The starting design is a 122-residue nanobody modelled against a CRISPR-associated protein of the Csx3 family, with all three of its CDR loops resting on a patch of target strands and loops.

Target sequence: MKEDVLFELEEKEKYTILSFRMEKNLVPSALYNLSPPNVNTRKGLILNGRGPIWLYAFLVHFYHPTPFLAVYDPRVGAVVIASHVPEFRPGDVLDIYLGEG

Starting nanobody: EVQLVESGGGVVQPGRSLRLSCAASGFSLGLFANHWVRQAPGKGLEWIGNIRYEDKTFYNPSLKSLVTISRDDSTNTLYLQMNSLRAEDTAIYYCARSTAPYSRDISNMQYWGKGTLVTVSS

Co-folded model of the target and the binder:
Amino acid sequence: MKEDVLFELEEKEKYTILSFRMEKNLVPSALYNLSPPNVNTRKGLILNGRGPIWLYAFLVHFYHPTPFLAVYDPRVGAVVIASHVPEFRPGDVLDIYLGEG
Amino acid sequence: EVQLVESGGGVVQPGRSLRLSCAASGFSLGLFANHWVRQAPGKGLEWIGNIRYEDKTFYNPSLKSLVTISRDDSTNTLYLQMNSLRAEDTAIYYCARSTAPYSRDISNMQYWGKGTLVTVSS
């Protein structure tokens, strides 16, 4: 079985980091078989990886049930996209460093 | 809900030291950049410094020899240590959480405490 997108989870005390990467250009039909990993739904989730816009949209939608969801931008920090808890709101930037990506 | 409450202000003699506290609730200090800002009577807001991931601190160059910022994640409290206080350090001192940890711009500070007054007087 050949994986188009490789995922790695790192669960921290207050959130989970989901890192992803691709060795080749991804085509949209890769979404047909995409099975992102289960995550601890009691913790917020930070997406960390390089990918096309529609992959990010897919992952954000897929992980919507998490308490908050952020996307890591190495120039900015982890930008909160969605939140179900009052501690965070879209546009908040978490002060973390996950590398150059 | 996000709240910040400063304490430790009061009247202090020139040359003395003072430590201000900022108790945070509704969020974890360690997940955000946290700042100290002050406003002297009749003046604008002056950024003092911040503390970022891995307890990295950055200071206004004009104040860096006089102040130290720290935080205690176990009590969710931010601190400002001020030394060798002068009359010109009389101000209301605020703690703030920013939405842009890479910026010192006051306009990016979304949540503010009510401030604590420090008066430096003989």
């Amino acid at each position: 079985m050949k994986e188009d997108v490789l995922f790695e989870l790192e669960e921290k005390e207050k959130y989970t980091i989901l890192s992803f990467r691709m060795e080749k250009n991804l085509v949209p039909s890769a979404l047909y078989n995409l099975s992102p990993p289960n995550v601890n739904t009691r913790k917020g989730l930070i997406l960390n990886g390089r990918g096309p816009i529609w992959l990010y949209a897919f992952l954000v939608h897929f992980y919507h049930p998490t308490p908050f969801l952020a996307v890591y931008d190495p120039r900015v920090g982890a930008v909160v996209i969605a939140s179900h808890v009052p501690e965070f709101r879209p546009g908040d930037v978490l002060d973390i460093y996950l590398g150059e990506g | 809900e996000v709240q910040l409450v400063e304490s430790g202000g009061g009247v202090v003699q020139p040359g003395r030291s003072l430590r201000l506290s900022c108790a945070a609730s509704g969020f974890s200090l360690g997940l955000f950049a946290n700042h100290w800002v002050r406003q002297a009577p009749g003046k604008g807001l002056e950024w003092i410094g911040n503390i970022r991931y891995e307890d990295k601190t950055f200071y206004n160059p004009s104040l860096k020899s006089l102040v130290t910022i720290s935080r205690d994640d176990s009590t969710n409290t931010l601190y400002l240590q001020m030394n060798s206080l002068r009359a010109e350090d009389t101000a209301i001192y605020y703690c703030a959480r920013s939405t842009a940890p890479y910026s010192r711009d006051i306009s990016n500070m979304q949540y503010w405490g009510k401030g604590t007054l420090v008066t430096v007087s003989s």

Numbering runs sequentially along each chain and follows no antibody scheme. In CDR1, F27 lies against target E87, S28 hydrogen-bonds to target K14 and E87, and L31 and F32 cover target Y15, F88 and L94. In CDR2, R52 and Y53 meet target D95. In CDR3, R97 forms a salt bridge with target D92, P101 sits on target V93 and D95, and Y102 leans on target V76.

Every structure and every effect on binding here is a computer prediction, not a measurement.

## Round 1: position 101

Q: What does P101H do in CDR3?

A: Predicted affinity falls sharply. Proline fits against target V93 and D95, whereas with histidine the nanobody cannot be placed reliably. The site may need proline's compact ring, the backbone restraint it imposes, or both.

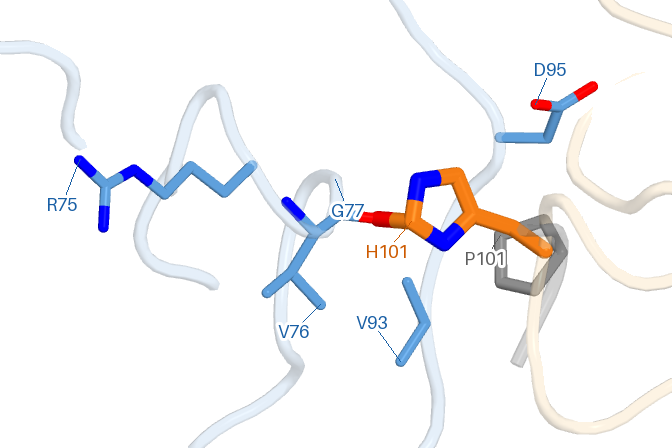
P101H, with the old side chain in gray, the new one in orange and target residues, including V76, V93 and D95, in blue. In every panel, a dashed line is a polar contact in that particular model; the text goes by what most predictions agree on, which may be fewer bonds.

## Round 2: positions 33 and 52

Q: How do A33W in CDR1 and R52Y in CDR2 fare together?

A: They are expected to hurt badly. A33 only grazes target D95, while R52 forms a salt bridge with it, and the variant has no dependable binding geometry. Lost charge pairing and added bulk are both plausible causes, which this round cannot separate.

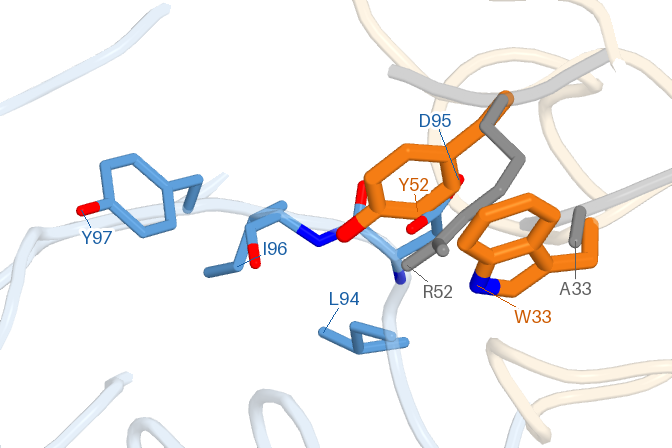
A33W and R52Y, laid onto the earlier design's pose, beside target L94, D95, I96 and Y97.

## Round 3: positions 28 and 101

Q: What about S28H in CDR1 with P101F in CDR3?

A: Predicted affinity drops steeply. S28 hydrogen-bonds to target K14 and E87 and P101 rests on target V93 and D95, but the variant's contacts are too uncertain to describe. Round 1 casts suspicion on the loss of proline, although S28H may contribute.

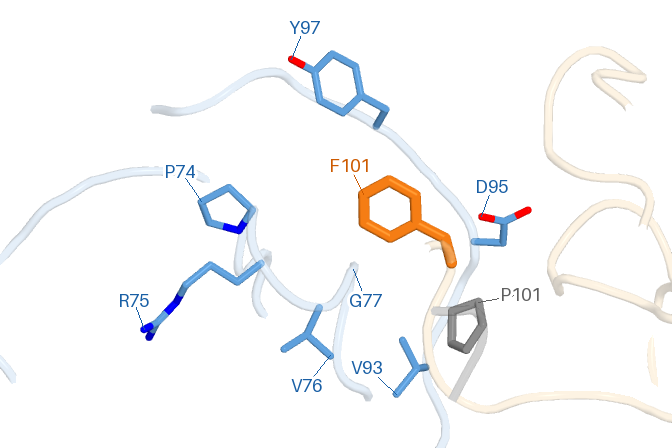
P101F among target residues including R75, V76, V93 and D95.

## Round 4: position 30

Q: What happens when G30D puts an acid into CDR1?

A: Predicted affinity rises. Glycine makes only faint contact with target D95, whereas aspartate forms a salt bridge with target K14. Pairing with that positive charge probably explains the gain. G30D is carried forward in the best design so far.

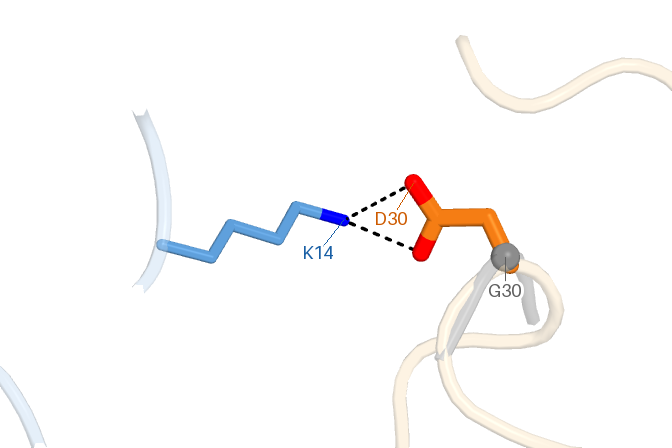
G30D beside target K14.

## Round 5: positions 102 and 111

Q: What follows from exchanging aromatic rings in CDR3, with Y102W and Y111F?

A: Predicted affinity holds about level. Tryptophan lies on target V76 as tyrosine did, position 111 loses its light touch on target R89, and binder Y53 picks up target I96. The interface seems largely preserved, and neither mutation is kept.

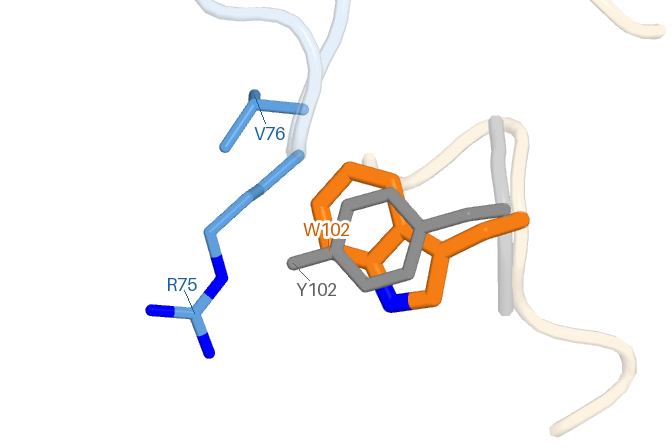
Y102W with target R75 and V76.

## Round 6: position 55

Q: Does D55G in CDR2 shift the prediction?

A: Hardly at all. Neither aspartate nor glycine makes a lasting contact with the target, which probably explains why the charge is dispensable. The best design so far keeps D55.

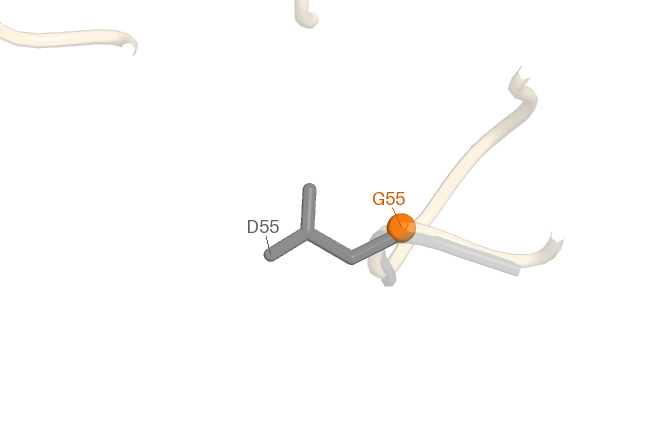
D55G, with no target residue near enough to be drawn.

## Round 7: positions 33 and 54

Q: Where do A33S in CDR1 and E54D in CDR2 leave the design?

A: Much lower in predicted affinity. In the best design so far, A33 sits against target D95 and E54 has no stable target partner. The variant finds no convincing placement. A hydroxyl may be poorly accommodated at 33, but neither mutation is tested alone.

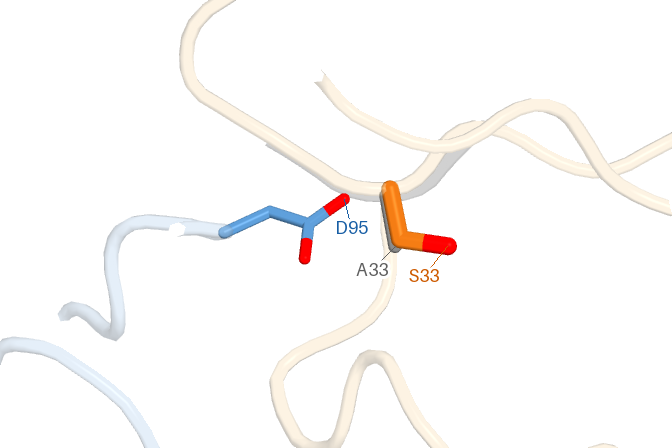
A33S next to target D95.

## Round 8: position 100

Q: What does A100I, a larger and branched side chain, do in CDR3?

A: It is expected to help. Neither residue touches the target consistently, so the contacts do not explain the gain. Isoleucine might steady the loop next to binder P101. A100I joins G30D in the best design so far.

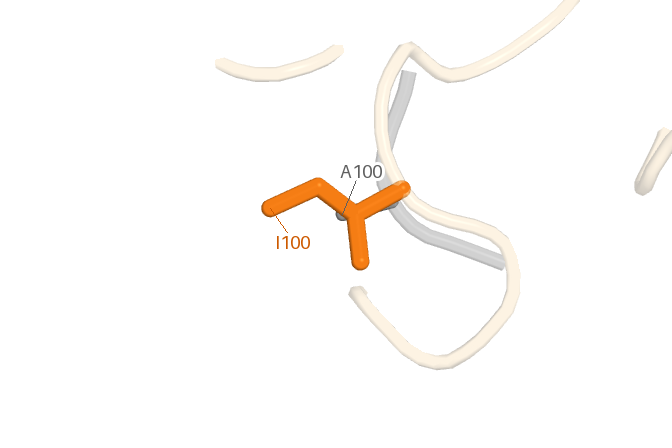
A100I, with no target residue close enough to show.

## Round 9: positions 53 and 102

Q: How does the design respond to Y53W in CDR2 with Y102H in CDR3?

A: Predicted affinity is essentially unchanged. Tryptophan preserves tyrosine's backbone hydrogen bond to target D95 and its packing against target D95 and Y97. Y102 rests on target V76, while H102 only skims it and target R75. The mutations could each be neutral or could offset one another, and neither is kept.

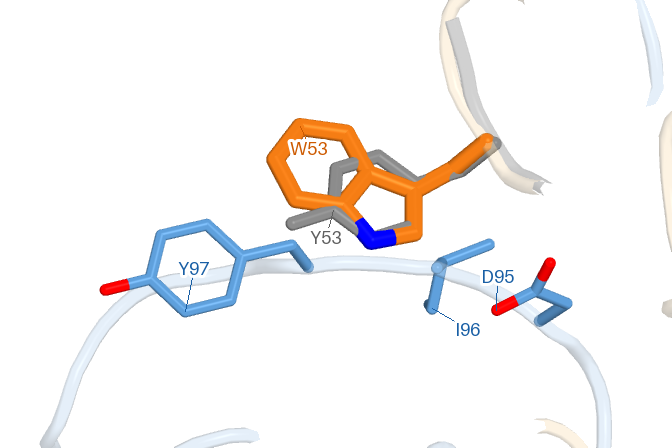
Y53W alongside target D95, I96 and Y97.

## Round 10: position 53

Q: And if Y53R puts a positive charge in CDR2?

A: Predicted affinity falls. Arginine retains the contacts with target D95 and Y97, reaches target I96 and adds a salt bridge to D95, so the contacts alone do not account for the loss. Binder R52 already pairs with that aspartate, and a neighbouring cation may be worth less than an aromatic ring.

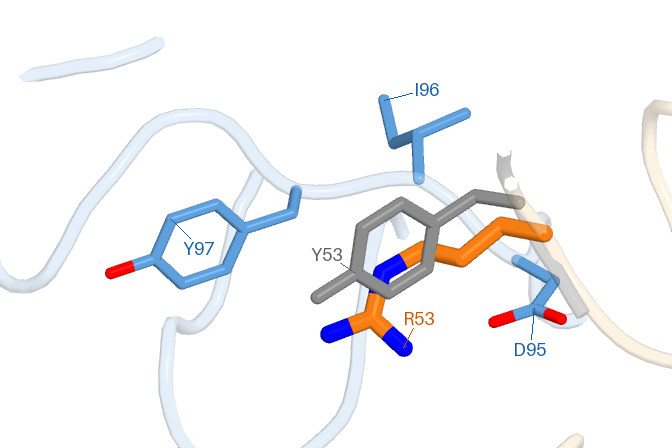
Y53R with target D95, I96 and Y97.

## Round 11: position 101

Q: How does an aliphatic side chain, P101L, fare in CDR3?

A: It is expected to hurt severely. Proline's seat on target V93 and D95 gives way to an unreliable model of the complex. Histidine, leucine and, in a pair, phenylalanine all fare alike, suggesting that proline's shape matters more than hydrophobicity.

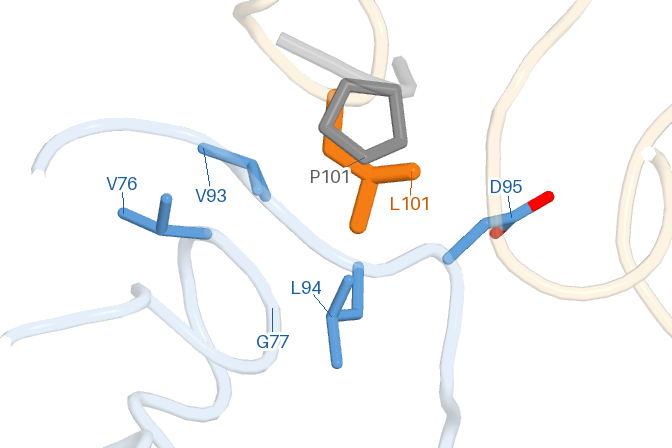
P101L near target V76, V93, L94 and D95.

## Round 12: position 97

Q: What does R97K, one positive residue for another, do in CDR3?

A: Predicted affinity plunges. Arginine's salt bridge with target D92 dwindles to a glancing contact, and binder L31 and F32 lose touch with target K14 and V93, respectively. Arginine's longer reach and broad guanidinium group appear to matter beyond its charge.

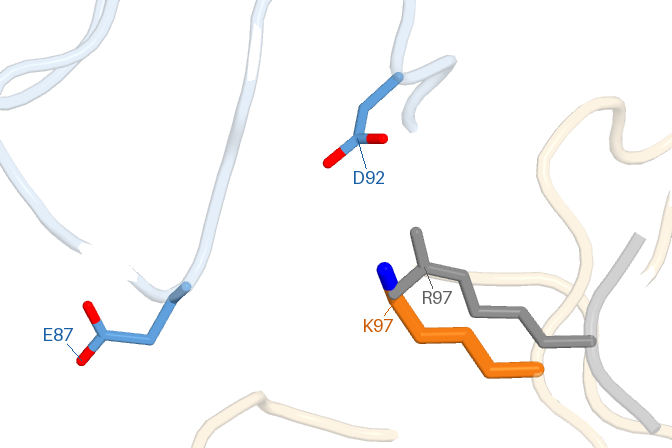
R97K with target E87 and D92.

## Round 13: positions 31 and 32

Q: What comes of making CDR1 more polar with L31N and F32E?

A: A large fall in predicted affinity. L31 lies against target K14, Y15 and F88 and bonds backbone to backbone with target D95, while F32 covers target F88, D92, V93 and L94. The variant cannot be positioned with confidence. Together the mutations probably strip a hydrophobic core and bring an acid close to the target's aspartates.

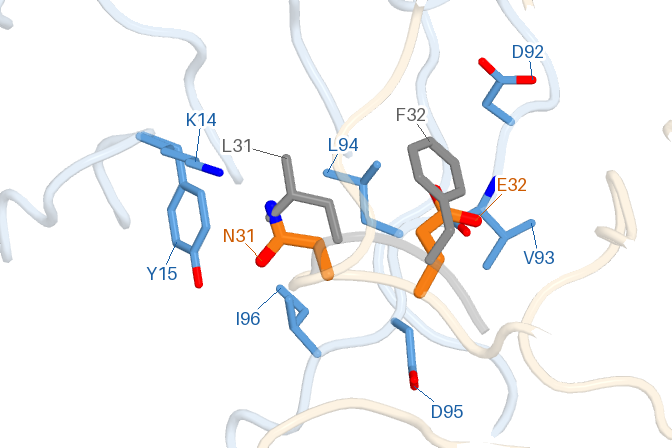
L31N and F32E, laid onto the earlier design's pose, with target residues including Y15, D92, L94 and D95.

## Round 14: position 102

Q: What is the effect of Y102L in CDR3?

A: It is expected to hurt. Tyrosine leans on target V76, but leucine merely brushes target R75. The variants carrying tryptophan or histidine here hold level, so a flat ring may be preferred, although both include a second mutation.

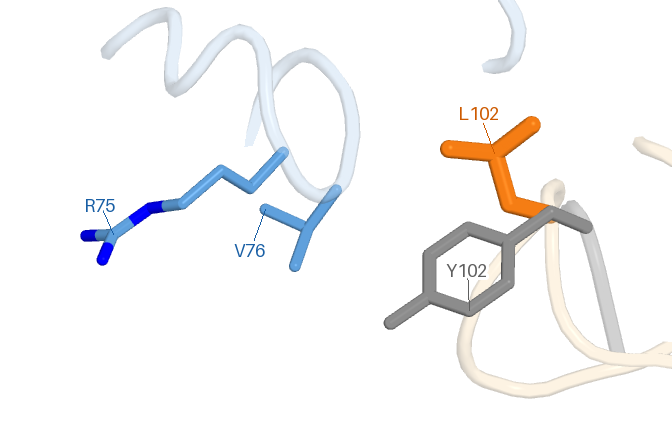
Y102L beside target R75 and V76.

## Round 15: position 110

Q: Which way does Q110R, late in CDR3, move predicted affinity?

A: Down. Glutamine lightly touches target R89 and D92, while arginine forms a salt bridge with D92 but approaches the like charge of R89. Binder F27 and S28 gain contact with target E87, and binder T99 gains a backbone hydrogen bond with target V93, which binder F32 no longer touches. Repulsion may outweigh the additions.

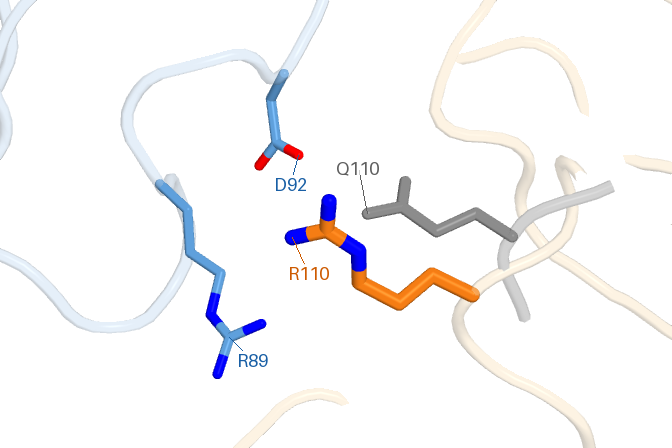
Q110R with target R89 and D92.

## Round 16: position 32

Q: What happens with F32H, a different ring in CDR1?

A: Predicted affinity declines. Phenylalanine nestles against target F88, D92, V93 and L94, whereas histidine only grazes target V93, L94 and D95. Binder S28 gains a backbone hydrogen bond to target E87, and binder L31 loses target K14. The smaller, more polar ring probably fills this hydrophobic site less well.

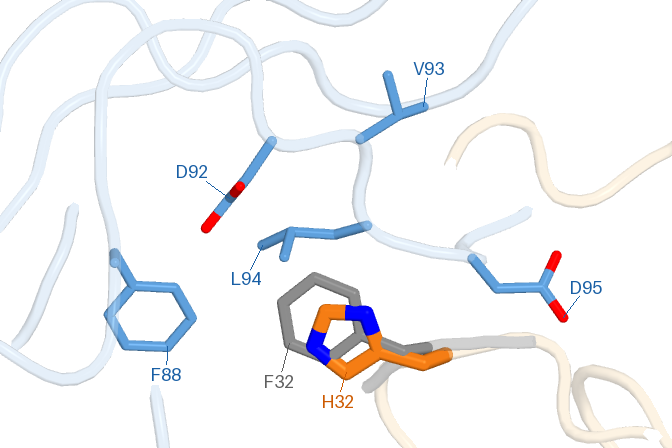
F32H among target F88, D92, V93, L94 and D95.

## Round 17: position 30

Q: What does lengthening the CDR1 acid with D30E do?

A: It is expected to make little difference. Glutamate keeps the salt bridge with target K14 and also lies against that lysine. Charge seems to count for more than length here, and D30 stays.

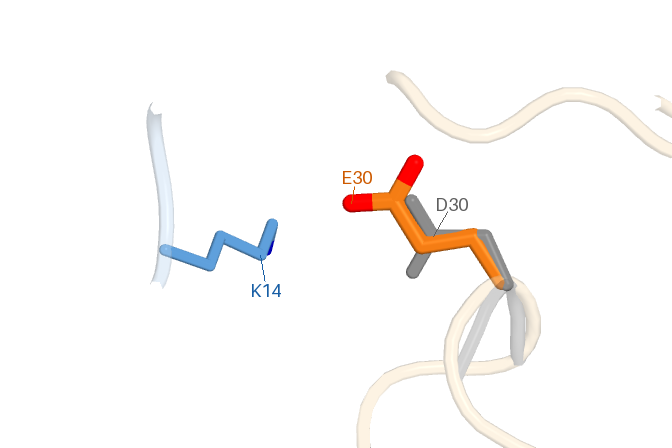
D30E next to target K14.

## Round 18: position 111

Q: How does Y111N fare at the end of CDR3?

A: Predicted affinity falls a long way. Tyrosine's faint contact with target R89 disappears, as does binder L31's contact with target K14, but these changes hardly explain so large a loss. The phenylalanine variant of round 5 also loses the R89 contact yet holds level, so the ring may support the nanobody's own structure.

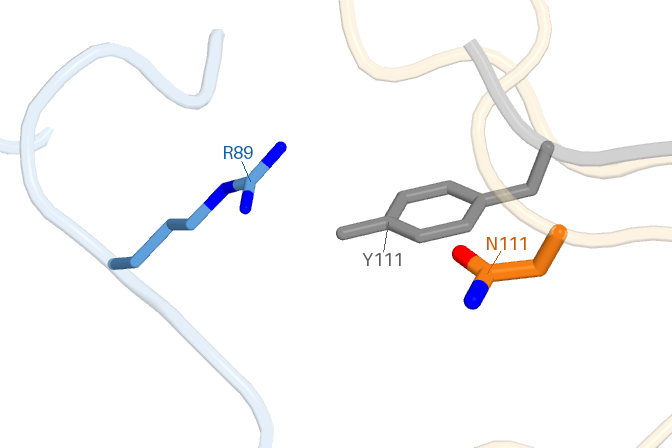
Y111N near target R89.

## Round 19: positions 28 and 34

Q: What do S28P and N34M do together in CDR1?

A: They raise predicted affinity, and both are kept. Position 28 trades a hydrogen bond with target K14 for packing against target E87 and F88, and binder L31 also lets go of K14. Position 34 has no persistent target contact before or after. Proline may stiffen the loop and methionine may improve internal packing, but the credit cannot be divided.

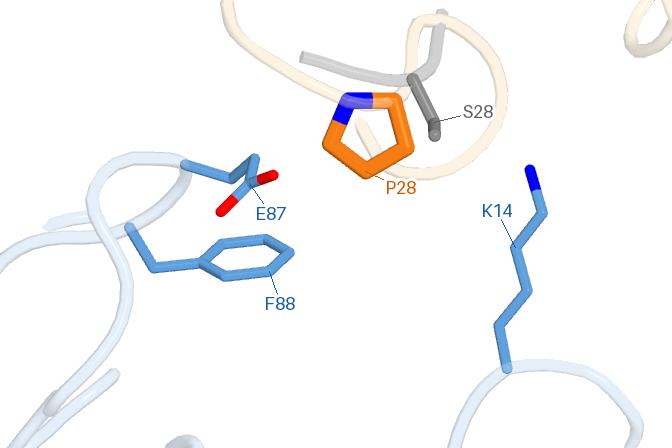
S28P with target K14, E87 and F88.

## What this target wants

The best design overall carries S28P, G30D, N34M and A100I. Its predicted affinity is far above that of the start, and its interface is modelled with confidence.

Final nanobody: EVQLVESGGGVVQPGRSLRLSCAASGFPLDLFAMHWVRQAPGKGLEWIGNIRYEDKTFYNPSLKSLVTISRDDSTNTLYLQMNSLRAEDTAIYYCARSTIPYSRDISNMQYWGKGTLVTVSS

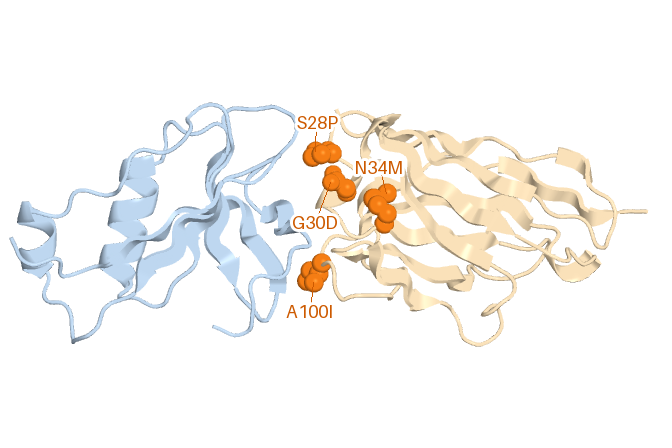
The whole final complex, with the target in pale blue, the binder in pale orange and side chains that differ from the start as orange spheres.

The predictions favor a hydrophobic centre, with binder L31 and F32 covering target Y15, F88 and L94, and proline at 101 against target V93 and D95. Around it they favor complementary charges: R97 for target D92, R52 for target D95, and an acid at 30 for target K14, which framework D73 also pairs with in the final model. Aromatic rings appear to suit binder positions 53, against target Y97, and 102, near target V76.

They also favor isoleucine at 100 and a ring at 111, despite little direct contact, and P28 together with M34. They argue against polar replacements in the hydrophobic centre, larger residues at 101, lysine at 97, and arginine at 53 or 110, where even a new salt bridge comes with lower predicted affinity. Alanine remains the safer choice at 33, though that evidence comes only from paired mutations.